The target is a bacterial Ig domain-containing protein from Brevibacterium, or possibly a single domain of it.

Target sequence: MRRSAVLVSHPILTHRAEAASKSCKVSMSNSKPRQYSNTTVKVSKVGSKAKVTTTAHYKTTKTKKSATASTKGTANLNYYISGATPGKKVKVTVTAKKGKTSWSCSTSFTPKRK

The binder was a nanobody, numbered here sequentially along its chain.

Starting sequence: QVQLVETGGGSVQAGDSLTLSCAASERLDDFLNIGWYRQVPGKEREPVAALLVAFGDPNYADSVEGRFTISRDNAKNTMYLRMSSLKPEDTAVYYCAASDRGPREEDYAYWGQGTQVTVSS

The predicted pose of the binder on its target:
């Protein structure tokens, strides 16, 4: 039986680079929490069971928290807002990883005087 | 007042190598994503290489994969694009960029002024 070589044409891949990570979604349960209260970082659109890390960027310190995303790709991480400077925006960055896939996104909150 | 400044552009022959540098006025670890874009006059700007700072896993446009390498030196607040096996099609203005928001081009708030790379046959 003679076997012919079959040249399989591959579709031309797009020239656009994928970003280093995929976008996730994030919001704050309260974007203007009073000092000495809680607020929650609500993460979604990450991979099911992805390892999620949030970082709150305070004036002089960073506070990291981690959680495993639900099967629906969600995670909620609670932050206690101690004496953070009222009126100064605190950026909250999110990274997540599952296998070779990663996600990133960000939000912010601005503390209010108690 | 993040500032990004590219250097290292120039004219080279096809097959040559060239390394671009991008000095940042802030620590690279303060960004979520860093990367390189390029633009040919009259065309839309396109991504070339990107890096999620936390994990260090780069991603490349298909047209440059295997030829270009993004890297960084945190002590110097500098990222690099090493370009090898350059082709005339790589001729463009190259921009470094950084994001503290997310990974998409529209998330990149900080851009350099651009440096010209010209590759002659």
């Amino acid at each position: 039986m003679r076997r012919s070589a079959v040249l399989v044409s591959h579709p031309i891949l797009t020239h656009r680079a994928e970003a280093a990570s995929k976008s996730c979604k994030v919001s704050m349960s309260n974007s203007k929490p009073r000092q000495y209260s809680n607020t929650t970082v609500k993460v979604s659109k990450v991979g099911s069971k992805a390892k999620v890390t949030t970082t709150a960027h305070y004036k002089t310190t960073k506070t990291k928290k981690s959680a495993t995303a639900s099967t629906k790709g969600t995670a909620n991480l609670n932050y206690y807002i101690s004496g953070a400077t009222p009126g100064k925006k605190v950026k909250v960055t999110v990274t997540a990883k599952k296998g070779k896939t990663s996600w990133s996104c960000s939000t912010s909150f601005t503390p209010k005087r108690k | 007042q993040v500032q990004l400044v590219e250097t290292g552009g120039g004219s080279v022959q096809a097959g040559d190598s060239l390394t671009l540098s991008c000095a940042a006025s802030e620590r690279l670890d303060d960004f979520l994503n860093i990367g390189w874009y390029r633009q040919v006059p009259g065309k839309e700007r396109e991504p070339v290489a990107a890096l999620l700072v936390a994990f260090g896993d780069p991603n490349y446009a298909d047209s440059v994969e295997g030829r270009f390498t993004i890297s960084r030196d945190n002590a110097k607040n500098t990222m690099y694009l090493r370009m090898s096996s350059l082709k005339p099609e790589d001729t463009a203005v190259y921009y470094c960029a950084a994001s503290d928001r997310g990974p998409r081009e529209e998330d990149y708030a900080y851009w350099g002024q651009g440096t010209q790379v010209t590759v002659s046959s």

The site had two parts. One was a short helix and loop around target residues 16 to 23. The other was a set of strands carrying Lys62, Lys91, Thr95 to Lys97 and Ser102 to Ser106. All structures and outcomes below were computed, and none was confirmed by experiment.

## Round 1: Asp30Ser and Leu52Asp

Asp30Ser with Leu52Asp was likely a large setback. In the starting binder, Asp30 in CDR1 formed a salt bridge with target Lys62, and Leu52 in CDR2 lay against target Ala20 and Ser21. The variant could not be placed reliably. Losing a charge pair or pushing a carboxylate against small neutral residues could each explain that. Neither change was kept.

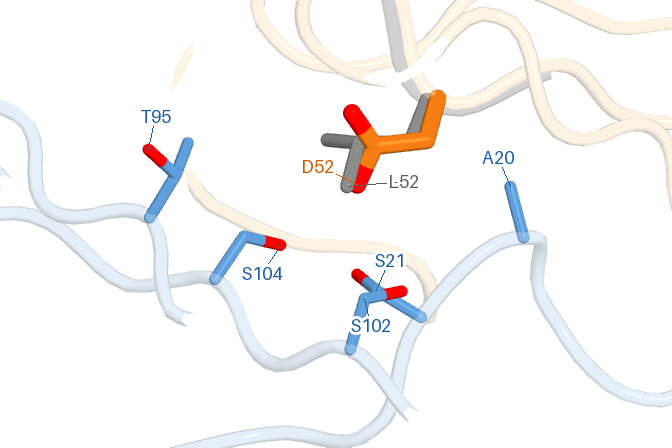
Leu52Asp overlaid on the earlier pose near Ala20 and Ser21, with the old side chain gray, the new one orange and target residues blue. Each close-up shows one of several predicted models, with close polar atoms joined by dashes; the text follows the consensus of the predictions, so the two can differ.

## Round 2: Leu52Asp and Pro103Ile

Predicted affinity for Leu52Asp with Pro103Ile fell far below the starting design's. Pro103 in CDR3 had rested along the target loop from Ala19 to Ser23, and again no dependable pose emerged. Asp52 was a suspect common to both rounds, but replacing proline's rigid ring could also have unsettled CDR3. Both were dropped.

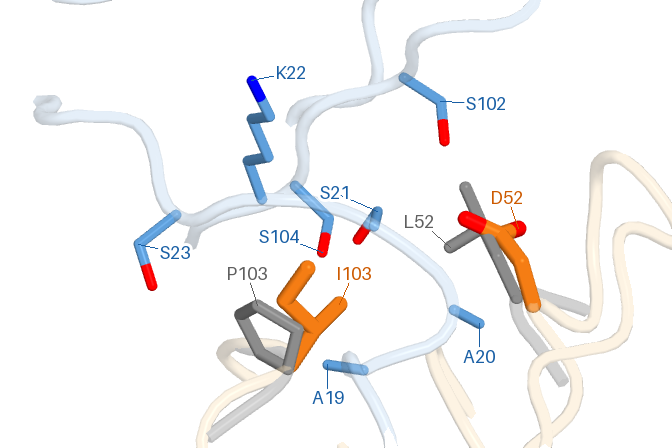
Pro103Ile and Leu52Asp overlaid on the earlier pose, beside target Ala19 to Ser23.

## Round 3: Arg27Pro and Phe55Met

According to the model, Arg27Pro with Phe55Met probably lowered affinity. Binder position 27 made no lasting contact as either residue. Phe55 in CDR2 had covered target Thr95, Ala96, Lys97 and Ser102, whereas methionine reached only Lys97 and Ser102. A flexible chain plausibly covered these strands less well than a flat ring, although proline might also have altered CDR1. The starting design stood.

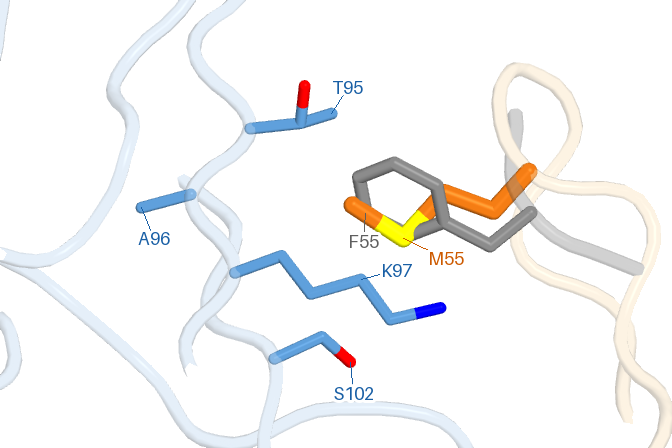
Phe55Met beside target Thr95, Ala96, Lys97 and Ser102.

## Round 4: Arg101Tyr

With Arg101Tyr, predicted binding went down. This CDR3 residue hydrogen-bonded to target Ser106 through its backbone, and tyrosine did the same. Elsewhere, binder Pro47, Leu52 and Ala61 lost touch with target Arg16, Ala20 and Ala17 respectively, while binder Asn59 picked up Ala20. The ring may have shifted how the nanobody sat. It was not kept.

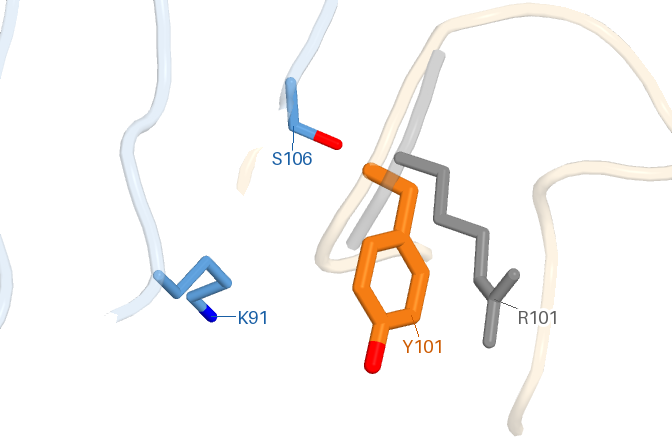
Arg101Tyr near target Lys91 and Ser106.

## Round 5: Ala50Val and Arg104Tyr

Ala50Val with Arg104Tyr was likely an improvement. In CDR2, alanine had touched only target Ala20, and valine reached Ala19 too. In CDR3, arginine had offered just a hydrogen bond to target Ser23. Tyrosine lay against Arg16, Ala19, Lys22 and Ser23 and bonded to the Ser23 backbone.

A neutral ring should suit these basic neighbours better than another positive charge, though the credit could not be divided between the changes. Meanwhile, binder Leu52 loosened its hold on Ala20 and Ser21. The variant became the best design so far.

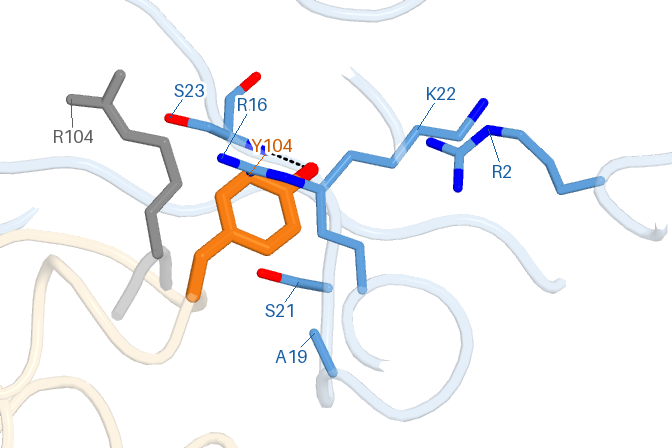
Arg104Tyr among target Arg16, Ala19, Lys22 and Ser23.

## Round 6: Asn33His

Asn33His raised predicted affinity above that of the best design so far. Both side chains at this CDR1 position hydrogen-bonded to target Ser104, and no new contact appeared to explain the gain. Histidine may simply have filled the space better while preserving the bond. It was carried forward.

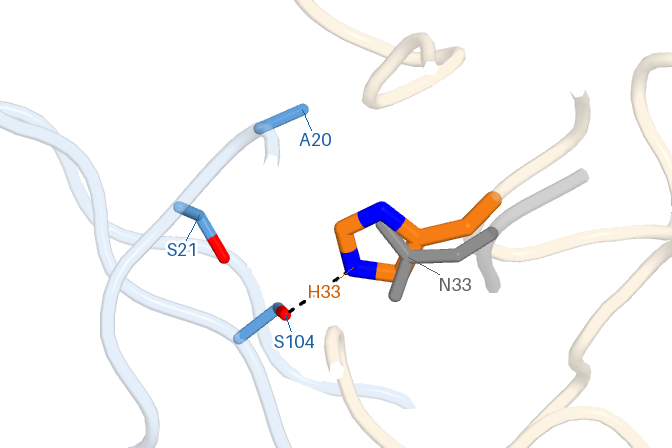
Asn33His near target Ala20, Ser21 and Ser104.

## Round 7: His33Tyr and Asp100Tyr

The model suggested that His33Tyr with Asp100Tyr weakened binding greatly. His33 had bonded to target Ser104, and Asp100 in CDR3 had bonded through its backbone to Ser106. The variant had no trustworthy pose. The larger rings may have crowded the strand, and the binder also lost a negative charge near target Lys91. Both changes were discarded.

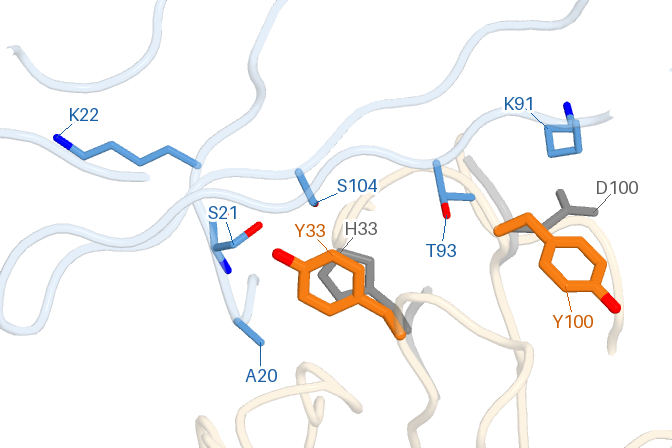
His33Tyr and Asp100Tyr overlaid on the earlier pose, near target Ser21, Lys91 and Ser104.

## Round 8: Pro103Ala

Predicted binding dropped sharply with Pro103Ala. The binder's proline had been nestled against target Ser21 and Ser23, and without it the complex could not be modelled with confidence. Since this change came alone, it showed that the position mattered. Proline probably both supplied a contact surface and held CDR3 in shape, which would also fit the isoleucine result. Proline stayed.

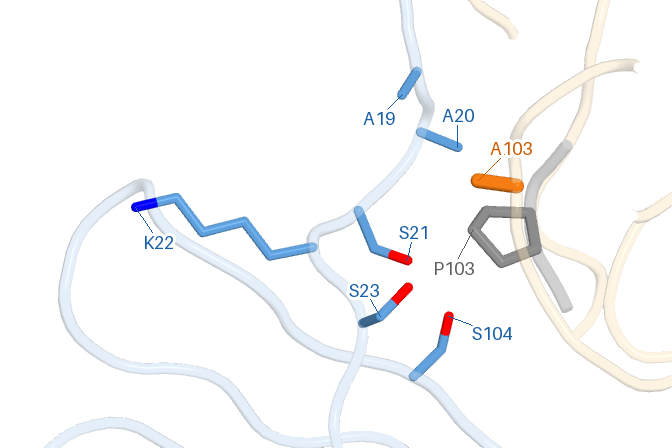
Pro103Ala beside the target loop from Ala19 to Ser23.

## Round 9: Asp57Tyr and Glu106Gln

Asp57Tyr with Glu106Gln was likely a setback. Asp57 in CDR2 had formed a salt bridge with target Lys97, which tyrosine only grazed, and binder Phe55 slipped off target Ala96. Binder position 106 had no stable contact before or after. The lost charge pair was the more direct explanation, although both changes removed negative charge facing a basic target. Neither was kept.

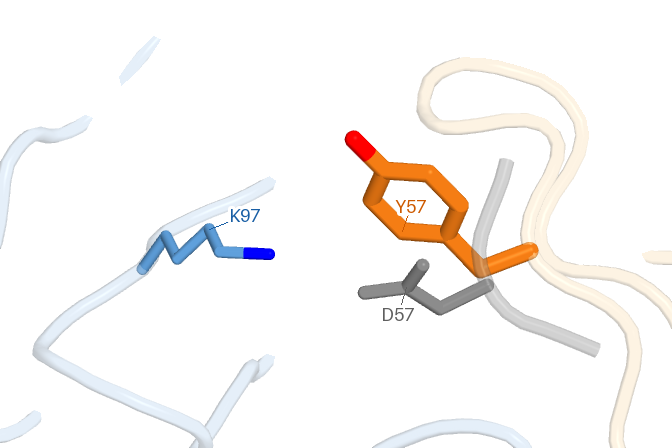
Asp57Tyr beside target Lys97.

## Round 10: Phe55Gly and Gly102Leu

For Phe55Gly with Gly102Leu, computed affinity declined steeply from the best design so far. Glycine removed the ring covering target Thr95 to Lys97 and Ser102. Leucine added bulk in CDR3, where Gly102 had just brushed target Ser104. No reliable pose remained to distinguish lost packing from crowding, and the pair was dropped.

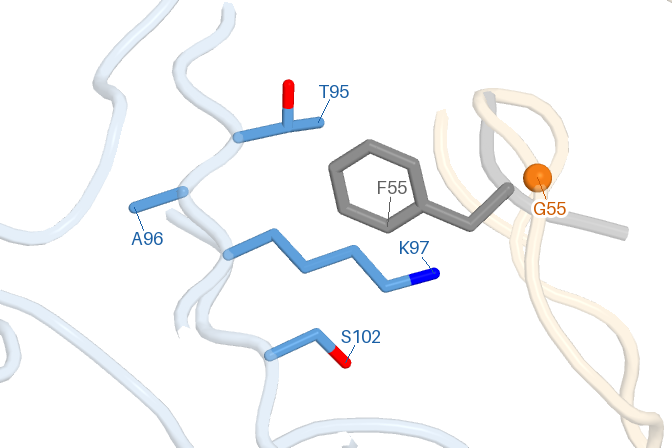
Phe55Gly overlaid on the earlier pose, by target Thr95, Ala96, Lys97 and Ser102.

## Round 11: Leu52Ala and Arg101Thr

By the model's estimate, Leu52Ala with Arg101Thr probably boosted affinity. Leu52 by now only skimmed the target, and alanine likewise stayed in light contact with Ala20, Ser21 and Ser102. Arg101 had drifted to a faint contact with target Cys105 and Ser106, and threonine restored the backbone hydrogen bonds to Ser106. Binder His33 also settled against target Ser21, and Ala54 against Thr95.

Threonine favors an extended backbone, and the smaller side chains may have let the surfaces fit more closely. Neither change was tested alone. Together they gave the new best design so far.

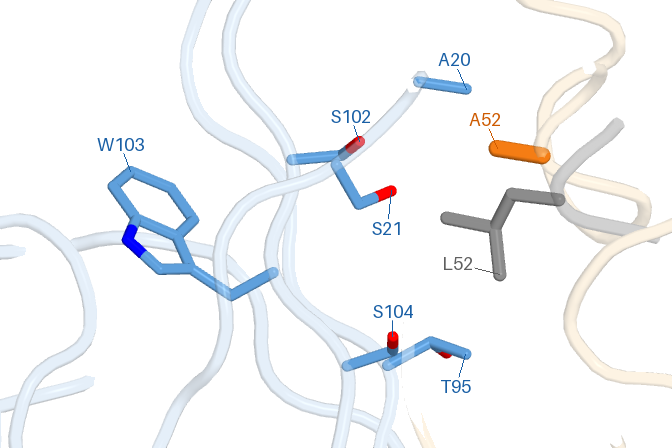
Leu52Ala near target Ala20, Ser21 and Ser102.

## Round 12: Phe55Trp and Asp100Asn

With Phe55Trp and Asp100Asn, expected binding fell a long way. Phe55 had still covered the target patch around Thr95, and Asp100 had formed a salt bridge with target Lys91. The variant lacked a credible pose. Tryptophan may have been too large, and asparagine, though shaped like aspartate, had no charge to offer the lysine. Both were set aside.

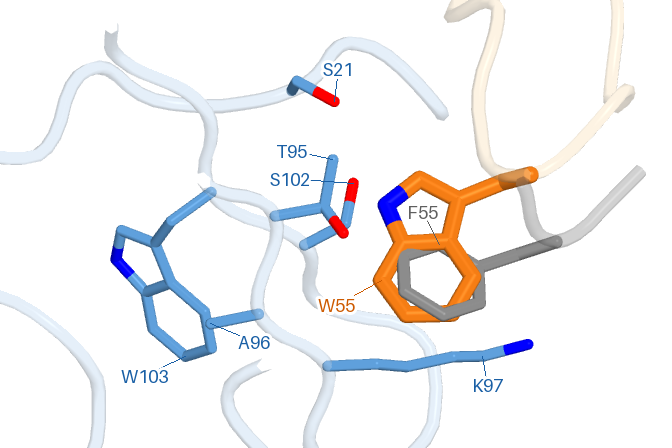
Phe55Trp near target Thr95, Ala96, Lys97 and Ser102.

## Round 13: Asn59Gly and Glu105Arg

Asn59Gly with Glu105Arg was likely a wash. Asn59 in CDR2 had bonded to the backbone of target Glu18 and Ala19 and lain against Glu18 to Ala20, whereas glycine hardly met this stretch. In CDR3, Glu105 had grazed target His15, and arginine grazed Arg16 instead. Either Asn59's contacts were worth less than they looked or the changes offset each other. The best design so far was unchanged.

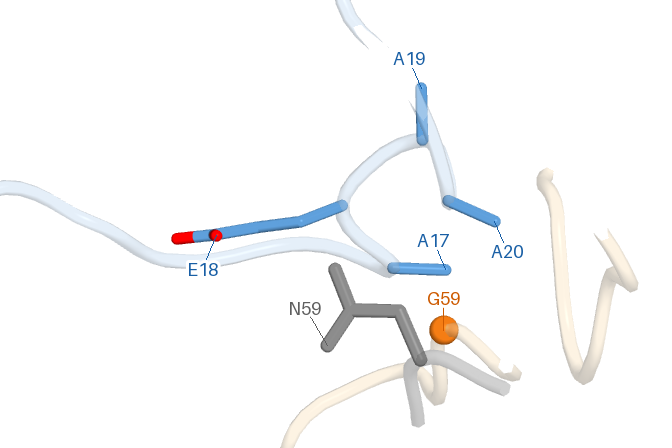
Asn59Gly beside target Ala17 to Ala20.

## Round 14: Asp100Tyr

Asp100Tyr alone left predicted affinity far below the best design so far. Tyrosine still leaned on target Lys91 but could not form the salt bridge. New contacts from binder Leu32 to target Ser104 and Cys105 did not compensate. This pointed to the negative charge as what mattered, consistent with rounds 7 and 12. Aspartate stayed.

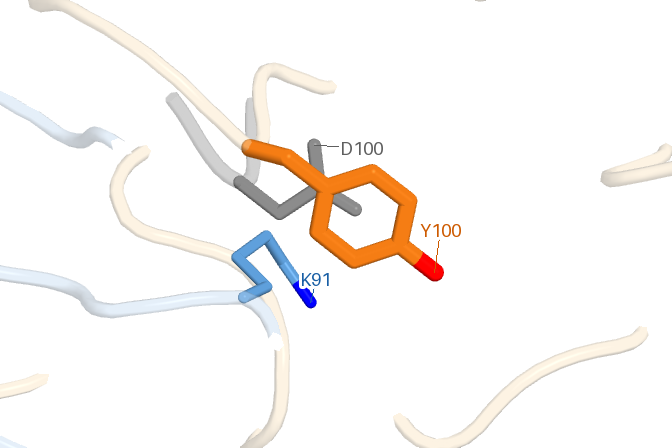
Asp100Tyr beside target Lys91.

## Round 15: Phe55Tyr

The model indicated that Phe55Tyr probably cut affinity sharply. Only a hydroxyl was added to the ring lying on target Thr95, Ala96, Lys97 and Ser102, yet the pose became uncertain. The hydroxyl may have lacked room or a bonding partner. With the methionine, glycine and tryptophan variants, this suggested a patch closely matched to phenylalanine, which was retained.

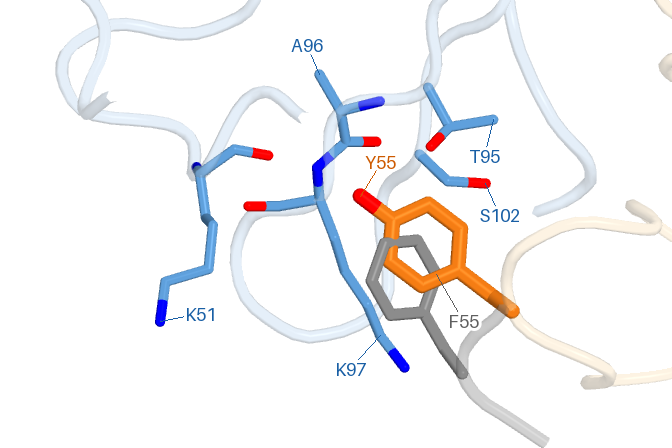
Phe55Tyr near target Lys51, Thr95 to Lys97 and Ser102.

## Round 16: Asp30Glu and Val50Phe

Predicted binding went down steeply with Asp30Glu and Val50Phe. Glutamate kept the charge that had paired with target Lys62 but lengthened its reach. Phenylalanine put a large ring where valine had fitted against target Ala19 and Ala20. Crowding there seemed plausible, but without a dependable pose the cause stayed open. Neither change was kept.

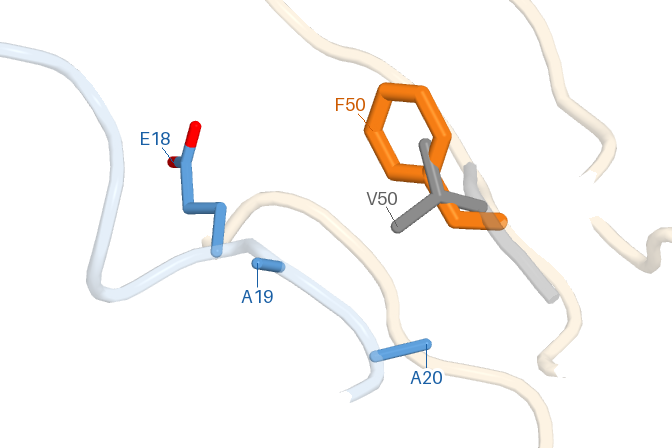
Val50Phe overlaid on the earlier pose, beside target Glu18, Ala19 and Ala20.

## The final design

The best design overall came from round 11 and carried Asn33His, Ala50Val, Leu52Ala, Arg101Thr and Arg104Tyr. It was predicted to bind far better than the start, with a confidently modelled interface.

Final sequence: QVQLVETGGGSVQAGDSLTLSCAASERLDDFLHIGWYRQVPGKEREPVAVLAVAFGDPNYADSVEGRFTISRDNAKNTMYLRMSSLKPEDTAVYYCAASDTGPYEEDYAYWGQGTQVTVSS

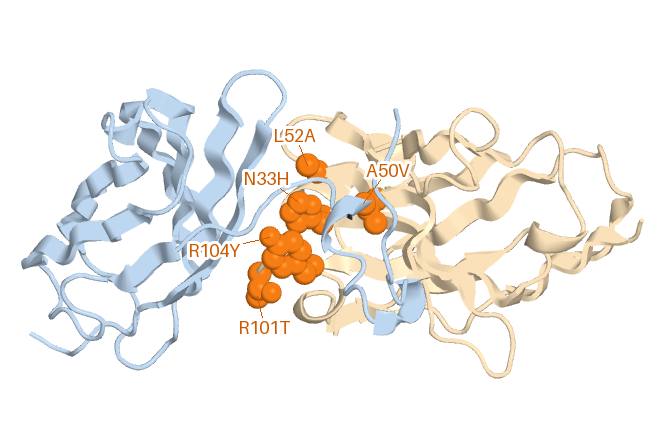
The final complex, with the target pale blue, the binder pale orange and the side chains that differ from the start as orange spheres.

## What this target wants

The predictions favored acidic binder residues opposite the target's lysines: Asp100 at Lys91, Asp57 at Lys97 and Asp30 at Lys62. Only Asp100 was tested alone. On the strands, they favored Phe55 over the Thr95 patch, His33 bonding to Ser104, and a compact Thr101 whose backbone paired with Ser106. Along the target's helix and loop, they favored a rigid Pro103, an aromatic Tyr104 and the small nonpolar Val50 and Ala52. The evidence for positions 50, 52 and 104, and for threonine at 101, came from paired changes.

The predictions argued most clearly against replacing binder Phe55 or Pro103, removing the charge at 100, or putting tyrosine at 101. Aspartate at 52 and large rings at 33 or 50 were also suspect, though each appeared only alongside another change.